# Substitutions in a minibinder against a Caenorhabditis BTB domain-containing protein

The target was a BTB domain-containing protein from Caenorhabditis.

Target sequence: MSSASSSSAPQPDSKPSGAPKPMDFSGTDPSLTDGVVLVAGQKFHISKTHLARHSMFFETMFFEKGFQEANQKIVELKEVSAEGFQIFLELINGYNRLSDKNIESAIQCSSMWQSEIPLKKCTKFLQKKSKFSITEKFLLADKLDLIALKKSIIKEVKTNADLEQLVGSHDVSVFKPSTVELIARKSLEINRGQPPVITIT

Starting binder sequence: DDDDRRERRRRYRRRLRDLRERLERLERRDGRRDEAVEYLERMIEMLEDLMERGRTDLEDLLDSLEAILERVEEEDRRERRRRRRR

All structures and binding changes described here are computational predictions, not experimental observations.

## 1. L61→M and S64→E

The variant carrying L61→M and S64→E was predicted to bind far more strongly than the starting design. Both positions lay in the binder's third helix. M61 packed against target R185 and L188, as the leucine had. E64 kept the serine's contact with target L188 and replaced its hydrogen bond to target R192 with a salt bridge.

Elsewhere, binder D60 gained a salt bridge to target R185, while contacts with the target's tail shifted from V197 and I200 to I198. Pairing acids with these arginines plausibly helped, though neither substitution could be credited alone. This variant became the template, the best design so far, on which subsequent substitutions were made.

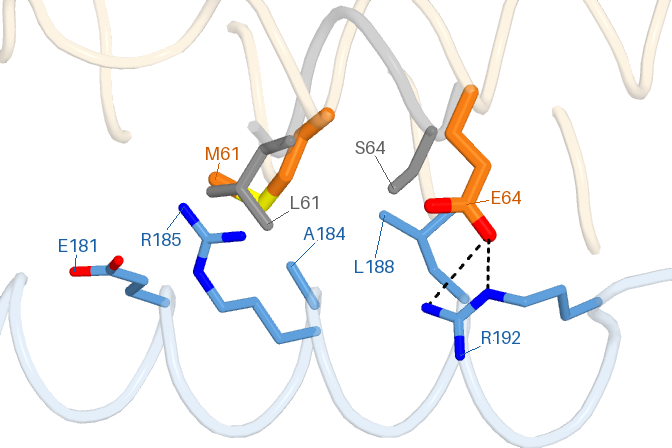
L61→M and S64→E near target R185, L188 and R192, with old side chains in gray, new ones in orange and target residues in blue. Throughout, dashed lines are the polar contacts of just the one model drawn; only those that persist from model to model count as bonds in the text.

## 2. E64→L

With E64→L, predicted affinity fell far below the template's. The glutamate had packed on target L188 and paired with target R192, whereas the leucine variant could not be placed on the target with confidence. Leucine offers a hydrophobic surface but no negative charge, so this single substitution suggested that the salt bridge mattered. The template kept E64.

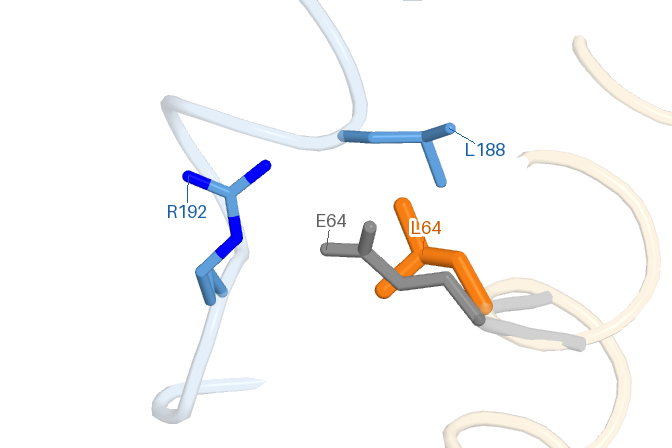
E64→L laid onto the earlier design's pose, beside target L188 and R192.

## 3. M61→L and L65→G

The computed affinity of the variant with M61→L and L65→G came out far behind the template's. The restored leucine still packed on target R185 and L188, and position 65 only grazed target L188 before and after. Binder M43, however, lost its contact with target A184. Glycine tends to destabilize helices and may have loosened the third helix, but its effect could not be separated from the loss of methionine. Neither substitution was kept.

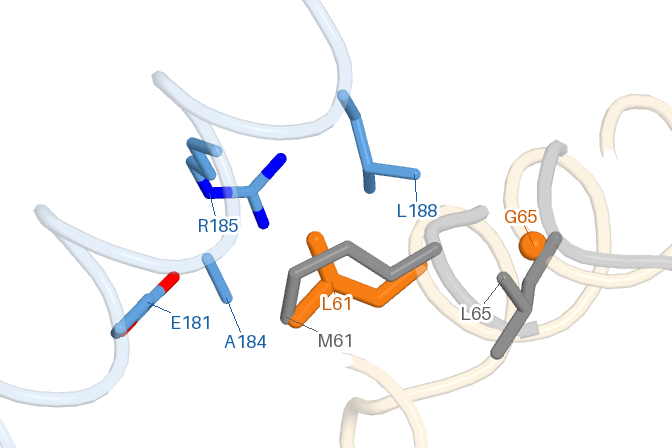
M61→L and L65→G, with target E181, A184, R185 and L188.

## 4. M43→K and R53→I

In the prediction, M43→K with R53→I disfavored complex formation. In the binder's second helix, M43 had packed on target A184 and L188, while R53 had rested on target P177 and hydrogen-bonded to the backbone of target S173 and F175.

The variant adopted a different pose, with K43 making no stable contact and I53 lying against target E116 and I117. A charge on a hydrophobic patch, the loss of hydrogen-bond donors, or both could have displaced it. The template was unchanged.

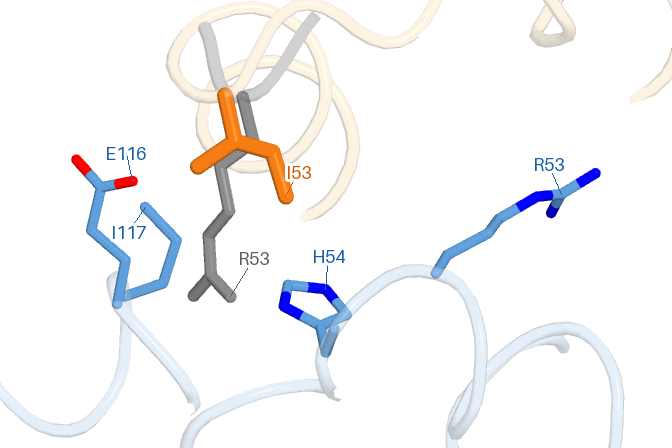
Binder R53→I, with the old binder laid onto the new pose, near the target's own R53, H54, E116 and I117.

## 5. Y39→T and E75→I

For predicted binding, Y39→T with E75→I was very harmful. Y39, in the second helix, had hydrogen-bonded to the backbone of target S187 and packed on target S187, N191 and P196. E75, in the third, had only brushed target V197. No reliable pose emerged for the variant. Threonine cannot match tyrosine's reach or flat packing surface, which made position 39 the likelier cause. Both substitutions were discarded.

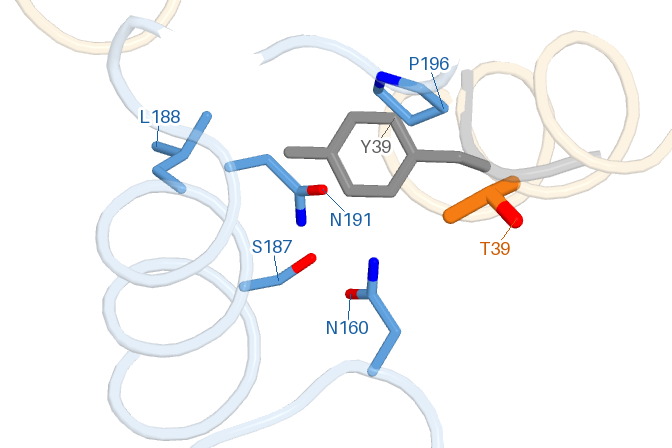
Y39→T laid onto the earlier design's pose, with target S187, L188, N191 and P196.

## 6. D34→I and M61→Q

The variant with D34→I and M61→Q was expected to bind far more weakly than the template. D34, in a binder loop, had touched target I198, and M61 had lain against target R185 and L188. The variant's placement was too uncertain to assign new contacts. Glutamine is about as long as methionine, but its polar amide may suit the surface of L188 poorly. The loop change could also have contributed, and neither was kept.

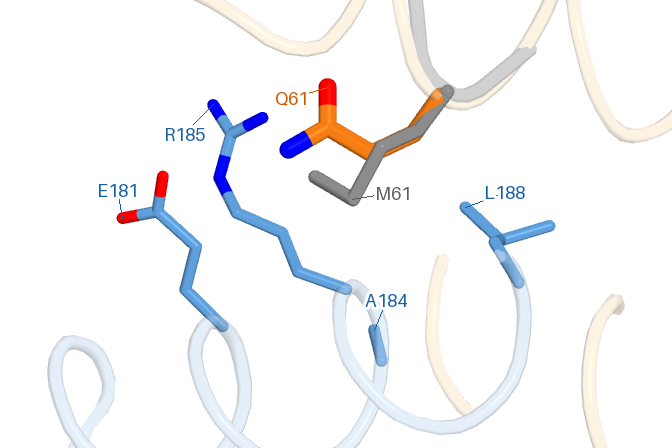
M61→Q, with target E181, A184, R185 and L188.

## 7. D34→N and D60→N

With D34→N and D60→N, modelled affinity fell. Each substitution removed a negative charge while nearly preserving shape. N34 still packed on target I198, but N60, in the third helix, lost the aspartate's salt bridge to target R185 and found no lasting partner. That lost pairing was the more plausible explanation, and the template retained both aspartates.

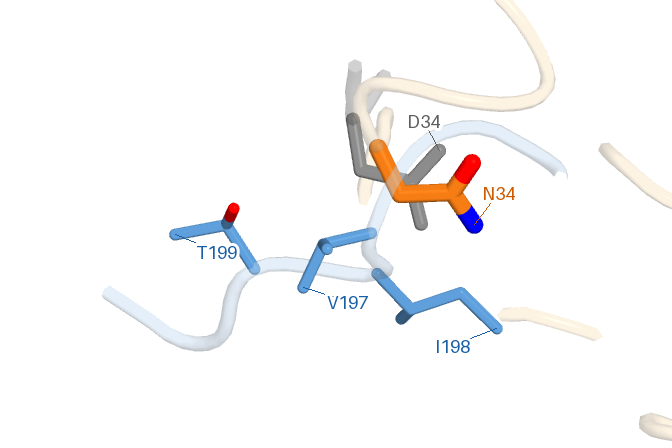
D34→N beside target V197, I198 and T199.

## 8. A36→M and R53→Y

The predicted affinity of the variant with A36→M and R53→Y trailed the template's by a wide margin. In the second helix, M36 extended the alanine's contact with target P196 to include P195. Y53 still packed on target P177 but lacked the arginine's hydrogen bonds to the backbone of target S173 and F175. Binder L26 and V72 also lost touch with target I198. Either the missing hydrogen bonds or added bulk beside the target's tail could have been responsible. The variant was dropped.

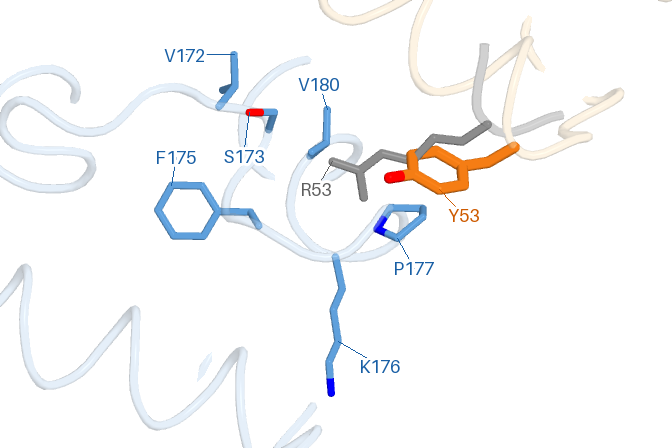
R53→Y, with target V172, S173, F175, K176, P177 and V180.

## 9. D30→Q and A36→M

Together, D30→Q and A36→M were computed to disfavor complex formation strongly. D30, in the first helix, had barely reached target I198 and I200, and Q30 made no consistent contact. M36 packed on target P196 as alanine had, but binder Y39 lost that proline, and binder L26 and V72 again lost target I198. Both M36 variants thus disturbed the same region, suggesting that methionine crowded the tail, although it was never tested alone. The template stayed as it was.

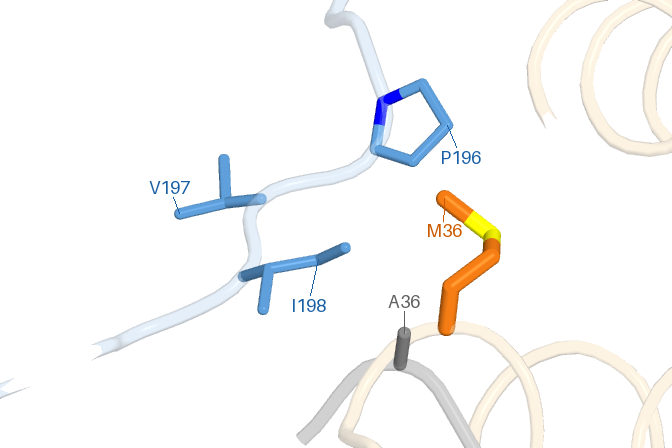
A36→M beside target P196, V197 and I198.

## 10. Y39→N and E64→F

For binding to the target, Y39→N with E64→F was predicted to be highly detrimental. The variant had no dependable pose. Asparagine was probably too short to replace the tyrosine against target S187, N191 and P196, and phenylalanine could not form the glutamate's salt bridge with target R192. The result agreed with earlier losses at both positions without separating them, and neither substitution was retained.

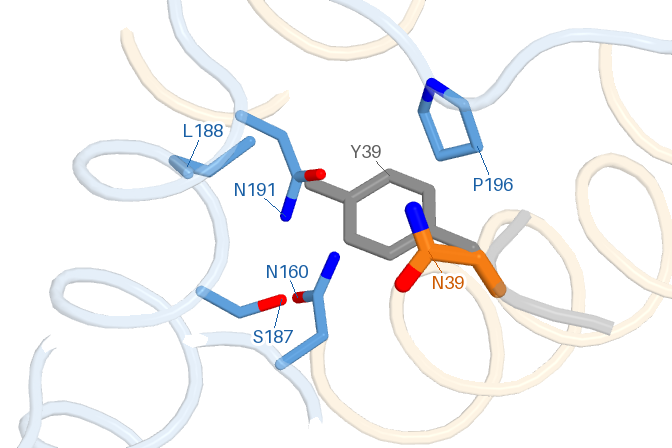
Y39→N laid onto the earlier design's pose, with target S187, L188, N191 and P196.

## 11. R55→K and E75→D

The variant with R55→K and E75→D was predicted to bind on par with the template. In the loop between the binder's second and third helices, K55 preserved the arginine's salt bridge to target E181, suggesting that either positive side chain would serve. D75 gave up only a marginal contact with target V197. With no clear gain, the template was not replaced.

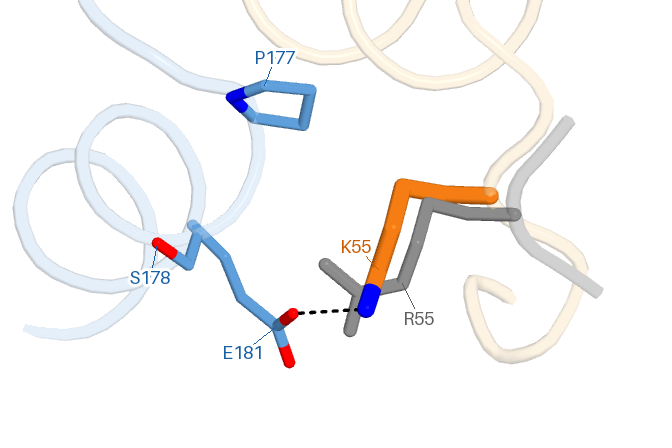
R55→K, with target P177, S178 and E181.

## 12. E35→Y and V72→I

With E35→Y and V72→I, computed affinity dropped sharply. E35, in the second helix, had skimmed target P196, and V72, in the third, had packed on target I198. The variant could not be positioned reliably. Both replacements were larger, but these peripheral contacts did not explain so great a loss. Neither was carried forward.

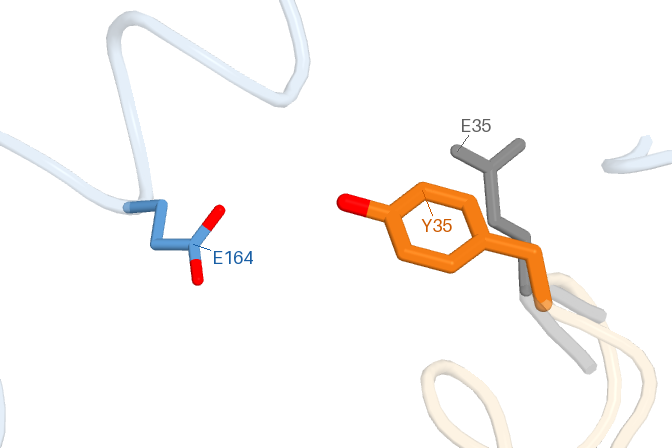
E35→Y laid onto the earlier design's pose, with target E164.

## 13. D49→G

The modelled affinity of the D49→G variant came out about even with the template's. D49, in the second helix, had packed on target V172. Glycine lost that contact, and binder L50 lost its contact with target E181. The aspartate apparently contributed little overall, perhaps because a carboxylate is a poor partner for valine. The template kept D49.

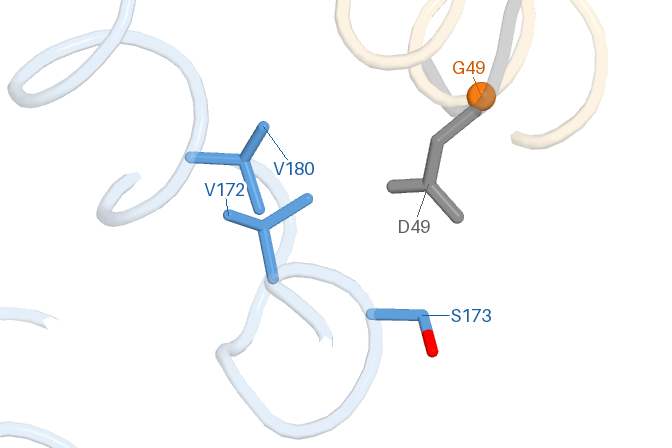
D49→G, with target V172, S173 and V180.

## 14. I68→Q

I68→Q favored complex formation in the prediction. The isoleucine, in the third helix, had made only glancing contact with target L188 and N191. Glutamine packed on N191 and hydrogen-bonded to the backbone of L188, while binder E64 and L65 gained packing on target R192 and L188, respectively. A longer side chain with a polar tip seemed better suited to this end of the target's helix. The variant became the new template.

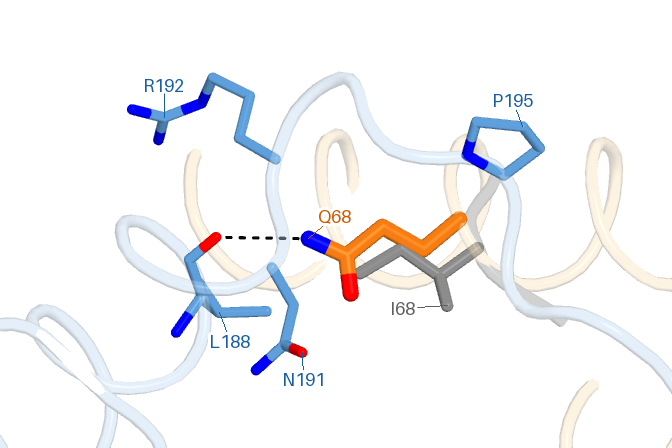
I68→Q, with target L188, N191, R192 and P195.

## 15. D49→N and V72→H

For predicted binding, D49→N with V72→H was beneficial. In this template D49 had only grazed target V180, whereas N49 packed on target V172. H72 gave up the valine's contact with target I198 and formed no stable replacement. A neutral amide may sit more comfortably by V172, but removing the charge with glycine had brought no gain, and the histidine's share was unknown. Both substitutions were kept.

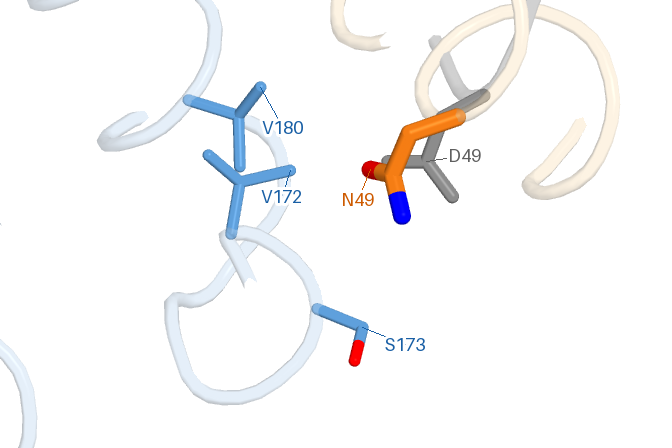
D49→N, with target V172, S173 and V180.

## What the predictions favor for this target

The best design combined D49→N, L61→M, S64→E, I68→Q and V72→H. It had a confidently modelled interface and was predicted to bind far more strongly than the starting design.

Final binder sequence: DDDDRRERRRRYRRRLRDLRERLERLERRDGRRDEAVEYLERMIEMLENLMERGRTDLEDMLDELEAQLERHEEEDRRERRRRRRR

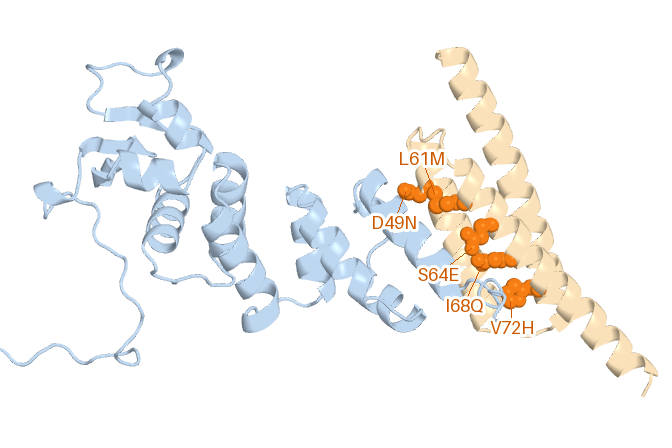
The final complex, with the target in pale blue, the binder in pale orange and the side chains that differ from the start as orange spheres.

The predictions favor a hydrophobic center, with binder M43, M46, L50 and M61 covering the target face that includes V172, P177, V180, A184 and L188. Complementary charges border it: binder E64 for target R192, D60 for target R185, and arginine or lysine at binder position 55 for target E181. Of these, only E64 was tested alone.

They also favor binder Y39 against target S187 and N191, and binder R53 as a hydrogen-bond donor to the backbone of target F175. Glutamine was preferred to isoleucine at binder position 68, although its contacts did not persist in the final model. Contact with target I198 appeared dispensable.

The clearest thing to avoid is a hydrophobic replacement for binder E64. Evidence from paired substitutions also argues against shrinking binder Y39, putting polar or charged residues at 43 or 61, neutralizing D60, replacing R53 with an uncharged residue, enlarging A36, or placing glycine at 65.